# Nanobody designs against a bacterial RNA-binding S4 domain-containing protein

Target sequence: MTMQFEVRGEYIQLDQLLKASGLVGSGGEAHALVEQGGVAVDGVCETRKRAKLRPGQRVRLGGEEVVLVAAGAQGR

Starting nanobody: EVQLVESGGGLVQPGRSLTLSCAASGFTVLAYEMGWYRQAPGKQRELVAAIVFKRIKYADSVKGRFTISRDNAKNSIYLQMNSLRPEDTALYYCAAKGLLKPKEYWGQGTQVTVSS

All structures and outcomes here were predicted by computation, and none was tested experimentally.

## The CDR loops near target E29, Q36, G38 and G63

The first design combined L30G in CDR1 with L99N in CDR3 (numbering is sequential along each chain). Binder L30 had rested against target E29, and binder L99 against target G38. The substitutions were predicted to reduce affinity sharply, so the starting design remained the running best. The variant could not be placed reliably on the target. Losing nonpolar surface may have been the cause, but the mutations' separate effects were unknown.

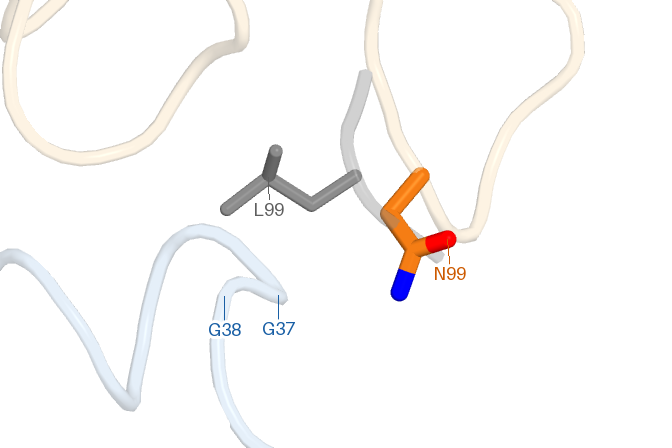
L99N near target G37 and G38, overlaid on the earlier pose, with the old side chain gray, the new one orange and target residues blue. Throughout, dashed lines are the polar contacts of just the one model drawn; the text goes by what most predictions agree on, which may be fewer bonds.

The next design paired F27Y in CDR1 with R55G in CDR2. Binder F27 had only grazed target Q36, while binder R55 had lain against target G63. Predicted binding was far worse than that of the running best, and both mutations were dropped. No dependable pose emerged. Glycine removes the side chain and makes a loop more flexible, which could have unsettled CDR2, although the added hydroxyl at position 27 could also have contributed.

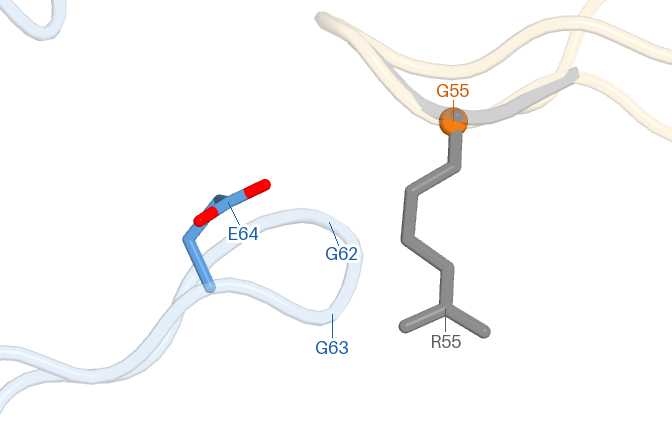
R55G overlaid on the earlier pose, beside target G62, G63 and E64.

Y32T and L99F replaced a CDR1 tyrosine that brushed target Q36 and the leucine over target G38. Together they were expected to lower affinity greatly, and neither was kept. The modelled complex was too uncertain to show new contacts. A rigid phenyl ring may have fitted poorly at G38, or the tyrosine may have been supporting the shape of its loop.

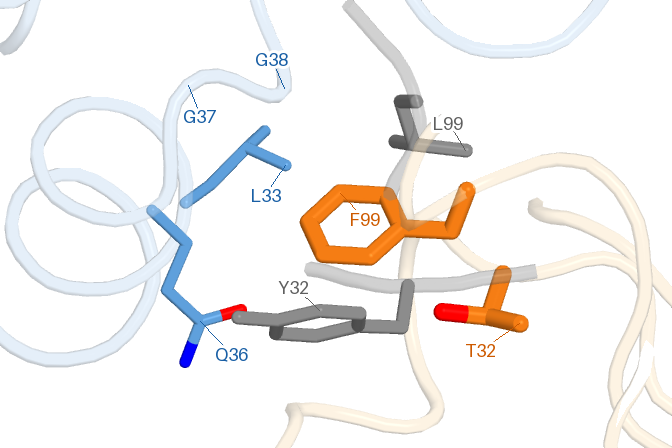
L99F and Y32T with target L33, Q36, G37 and G38.

F27Q and R55N put polar amides in place of the phenylalanine at the edge of target Q36 and the arginine against target G63. With this pair included, the binder was predicted to fall far short of the running best, which stayed unchanged. Its position on the target was unresolved. Because positions 27 and 55 had again changed together, the loss could not be assigned to either.

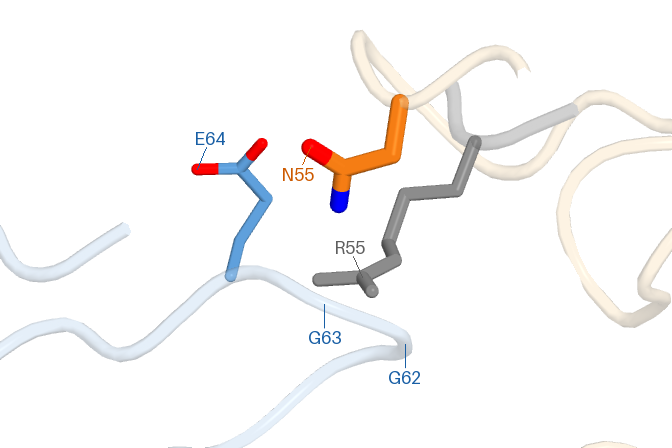
R55N with target G62, G63 and E64.

## CDR3 and CDR1 along target E29 to C45

L100Y changed a single CDR3 residue, a leucine that had touched target V39, A40 and C45. Carrying this mutation, the modelled complex appeared more stable, and the design became the running best. Binder Y100 preserved those contacts, reached target G38 and formed a backbone-to-backbone hydrogen bond with target G37. The broad ring probably covered these small residues better and helped align the two main chains. The hydrogen bond did not involve the tyrosine hydroxyl.

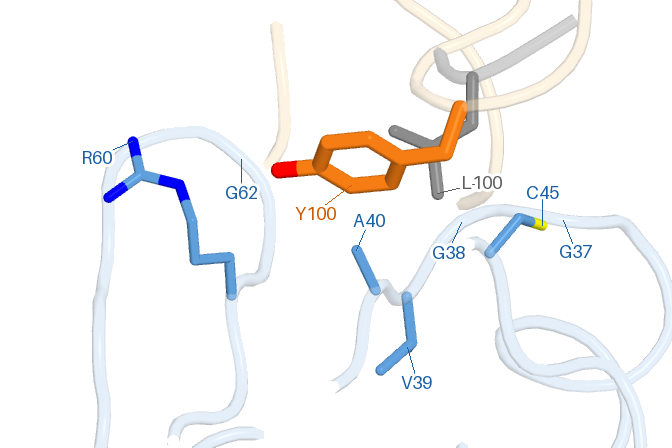
L100Y among target G37, G38, V39, A40, C45, R60 and G62.

On that background, L30Y and A31D altered neighboring CDR1 residues that had contacted target E29 and L33, respectively. The substitutions reduced predicted affinity by a wide margin and were discarded. There was no trustworthy pose to inspect. Aspartate would plausibly be costly beside nonpolar L33 and near acidic E29, and tyrosine may have been too bulky for its place on the target helix.

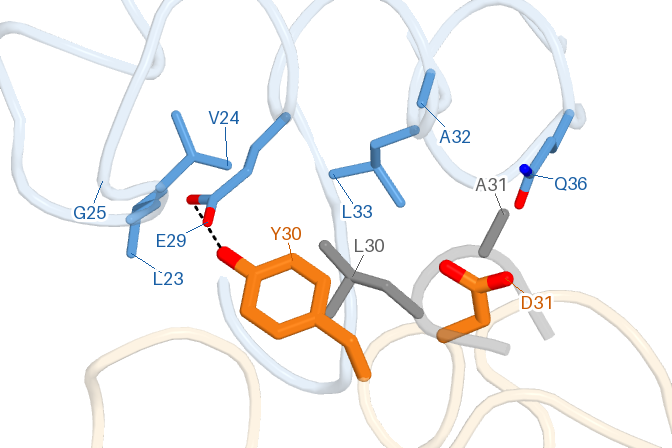
L30Y and A31D near target L23, E29, A32, L33 and Q36.

T28N in CDR1 came with K101I in CDR3. Binder T28 had touched target A32 and Q36, hydrogen bonding to Q36 through its backbone, and binder K101 had leaned on target G37 and C45. The pair was expected to raise affinity, and both joined L100Y in the running best. N28 retained the A32 contact and the backbone bond, while I101 only skimmed target Q36, G37 and C45. These lighter contacts did not explain the gain, and neither mutation was tried alone.

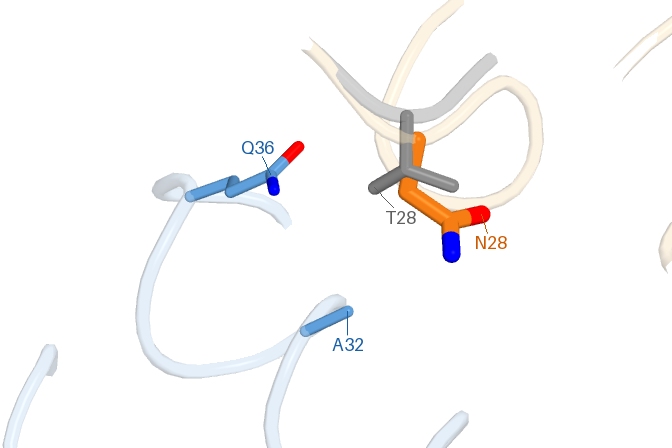
T28N beside target A32 and Q36.

N28L and L99S replaced the new asparagine, which sat against target A32 and bonded to Q36, and the leucine over target G38. Computed binding was much worse than that of the running best, so neither was carried forward. Binder L28 kept the backbone bond but rested on Q36 instead of A32, and S99 made only faint contact with target G37 and G38. Serine was probably too short to cover G38, though the shift at position 28 may also have mattered.

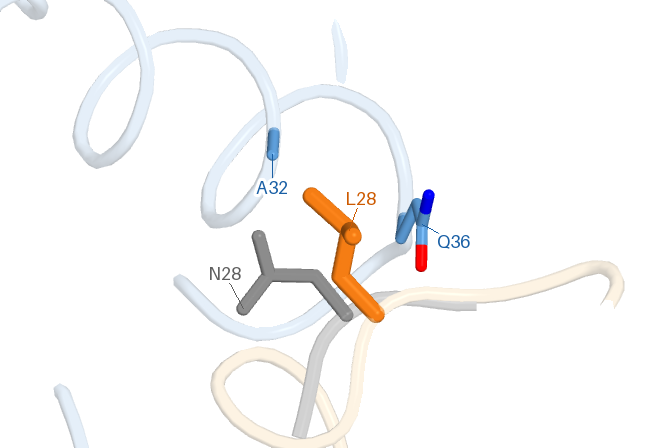
N28L beside target A32 and Q36.

## CDR2 and CDR3 at the target loops around L23, G38 and G63

K54R in CDR2 was combined with L99I. Binder K54 had scarcely reached target G22 and L23, and L99 had covered target G38. These mutations were expected to raise affinity substantially, and the design became the running best. R54 hydrogen bonded to the backbone of G22 and L23 and settled against L23, while I99 maintained the G38 contact. Arginine's guanidinium group suits exposed backbone carbonyls, which offered a plausible explanation, but its share of the gain could not be separated from that of isoleucine.

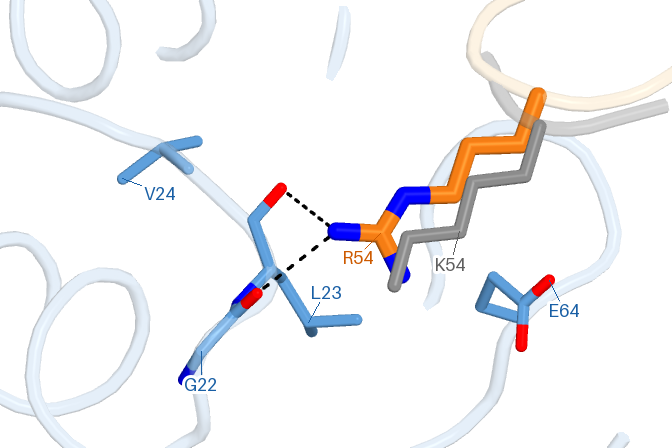
K54R with target G22, L23, V24 and E64.

I99N alone exchanged the isoleucine against target G38 for a polar residue of roughly similar size. With it included, the binder was predicted to underperform the running best, and I99 stayed. N99 made only glancing contact with target G37 and G38. Glycine leaves its backbone exposed, and this comparison suggested that an aliphatic side chain lay against that surface better than an amide that prefers water.

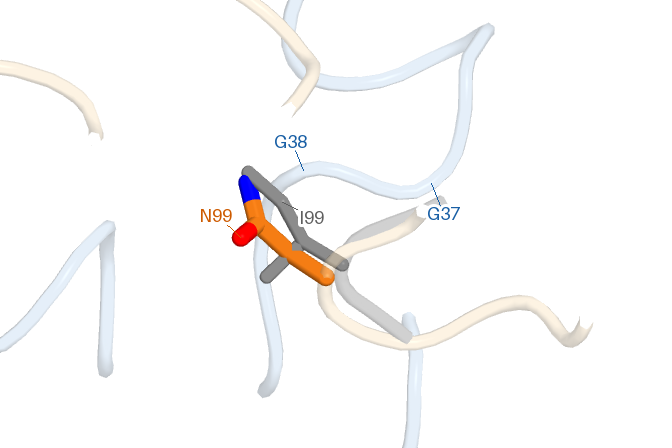
I99N next to target G37 and G38.

F53L and R55W changed the residues flanking binder R54. F53 had nestled against target L23, L61 and E64, and R55 had both touched target G63 and hydrogen bonded to its backbone. Carrying the pair, the modelled complex appeared less stable than the running best, and the design was set aside. W55 preserved both interactions with G63. L53 touched target L61 and G62 but no longer L23 or E64, and the unchanged R54 lost its packing and hydrogen bond with L23. A looser fit around L23 was the likely cost, though either mutation could have caused it.

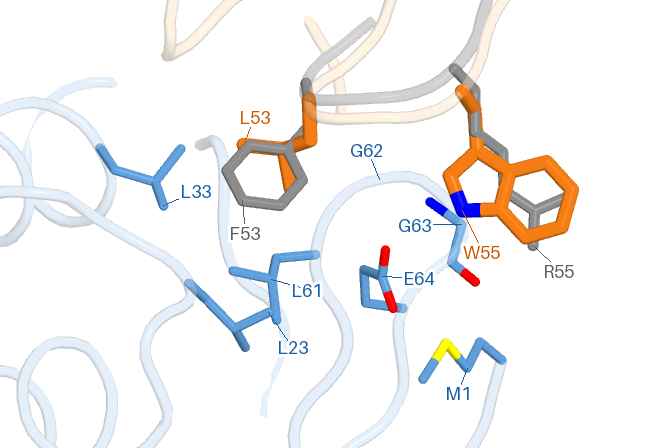
F53L and R55W with target M1, L23, L33 and L61 through E64.

## The target helix and the patches around L23 and G38

A31T and R55Y replaced the alanine lying against target L33 and Q36 and the arginine bonded to the backbone of target G63. The substitutions were predicted to weaken affinity severely and were not retained. The binder had no well-defined placement. A branched threonine might have crowded the helix, or tyrosine might have failed to supply the bond to G63.

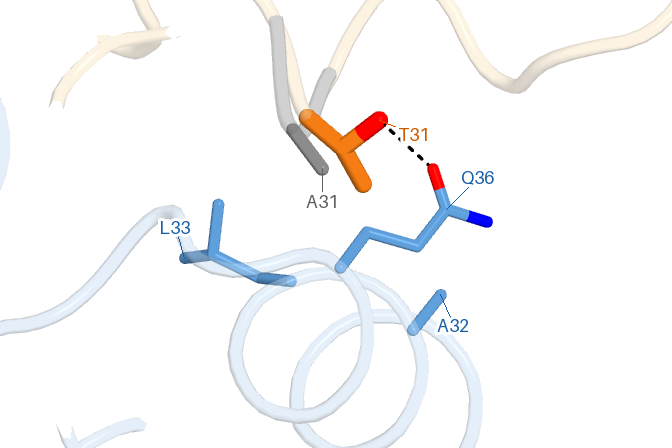
A31T near target A32, L33 and Q36.

L30N and A31S introduced polar groups where the binder's leucine had met target E29 and its alanine had met target L33 and Q36. Predicted binding was far poorer than that of the running best, which was left as it was. N30 traded packing against E29 for a hydrogen bond, and S31 kept the alanine's contacts. Elsewhere, binder N28 shifted its packing from target A32 to Q36, and binder Y100 gained contact with target R60 but stopped packing against G37. The new hydrogen bond, competing with water, may have been a poor exchange for nonpolar contact.

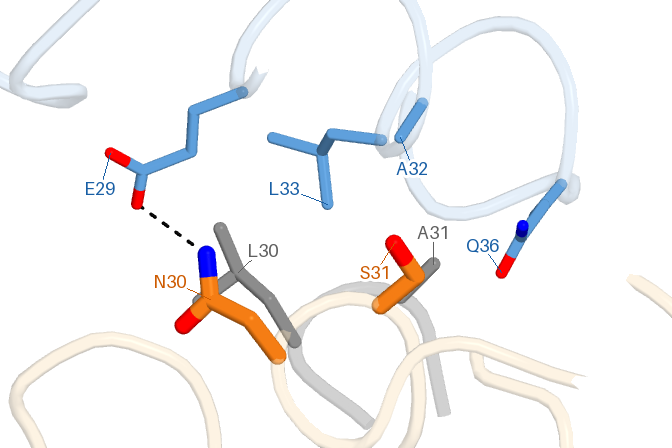
A31S and L30N with target E29, A32, L33 and Q36.

F53Y and I99H altered the phenylalanine against target L23, L61 and E64 and the isoleucine against target G38. The pair was expected to lower affinity and was dropped. Y53 held the earlier contacts, added target G62 and hydrogen bonded to the backbone of L23, whereas H99 only brushed target G37, G38 and G62. Poorer coverage of G38 would fit the I99N result, but a cost from burying the tyrosine hydroxyl could not be excluded.

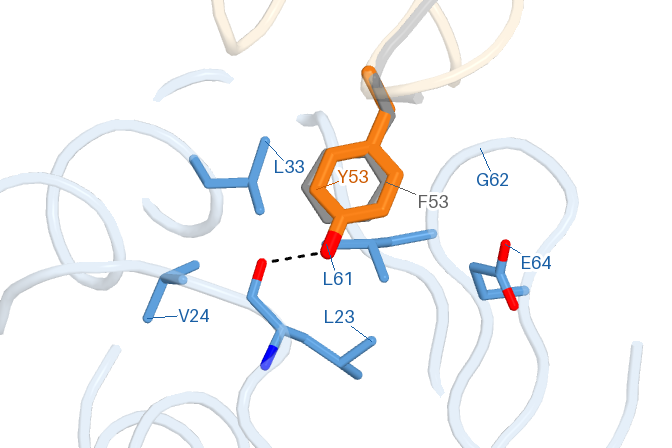
F53Y among target L23, V24, L33, L61, G62 and E64.

Y100R replaced the tyrosine that spanned target G37 through A40 and C45 and shared a backbone hydrogen bond with G37. With this mutation, the binder was predicted to trail the running best by a long way, so Y100 stayed. No reliable arrangement of the complex was found. Since both leucine and tyrosine had been accommodated here, this largely nonpolar patch probably disfavored a flexible, charged side chain.

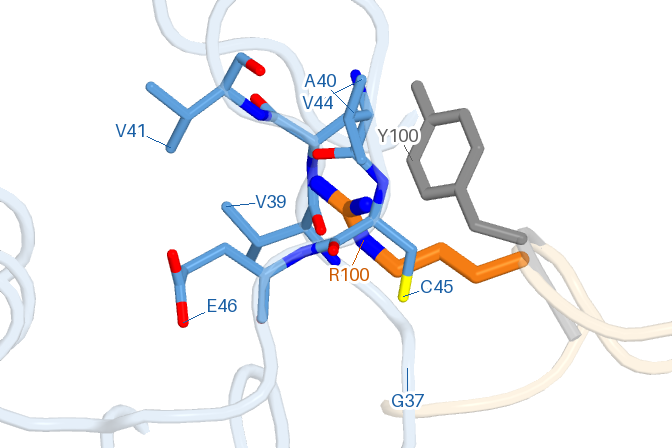
Y100R overlaid on the earlier pose, near target G37, V39, A40, C45 and E46.

L30R put a positive charge in place of the leucine resting against target E29. Carrying it, the modelled complex appeared far less stable than the running best, and the mutation was not kept. The pose was too uncertain to show whether a salt bridge formed. In line with the paired designs containing glycine, tyrosine or asparagine here, the result suggested that leucine's fit against the glutamate mattered more than an opposite charge.

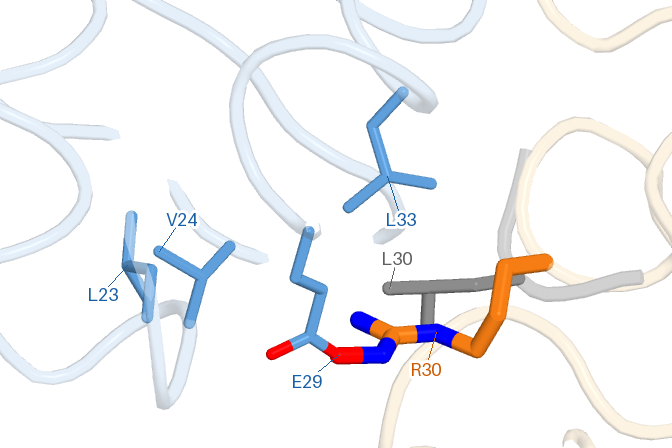
L30R with target L23, V24, E29 and L33.

## The interface as a whole

The best design overall carried T28N, K54R, L99I, L100Y and K101I. It was predicted to bind far better than the starting nanobody, and its interface was modelled with confidence.

Final sequence: EVQLVESGGGLVQPGRSLTLSCAASGFNVLAYEMGWYRQAPGKQRELVAAIVFRRIKYADSVKGRFTISRDNAKNSIYLQMNSLRPEDTALYYCAAKGIYIPKEYWGQGTQVTVSS

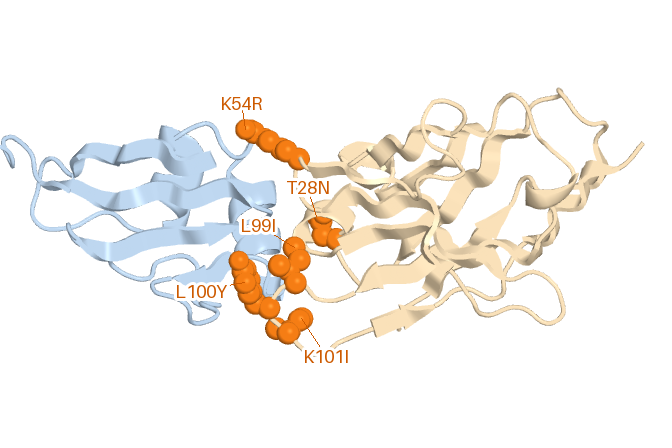
The whole final complex, with the target pale blue, the binder pale orange and side chains that differ from the start as orange spheres.

The predictions favored a binder that covered the target's small and nonpolar residues and hydrogen bonded to its exposed backbone. Single mutations gave the clearest evidence: tyrosine at binder position 100 over target G37 through A40 and C45, an aliphatic residue such as isoleucine at 99 against target G38, and leucine at 30 against target E29.

The other preferences rested on paired mutations and were less certain. In CDR2, the predictions favored phenylalanine at 53 against target L23 and L61, arginine at 54 for the backbone of target G22 and L23, and arginine at 55 for that of target G63. In CDR1, they favored a small alanine at 31 against target L33 and Q36, and asparagine at 28 beside target A32, accompanied by isoleucine at 101 in CDR3.

The predictions argued against arginine at binder positions 30 or 100 and asparagine at 99. More tentatively, they disfavored other polar or aromatic residues at 99, larger or more polar ones at 31, and replacing binder F27 or Y32. Designs that gained a hydrogen bond while giving up close nonpolar packing were predicted to bind less well.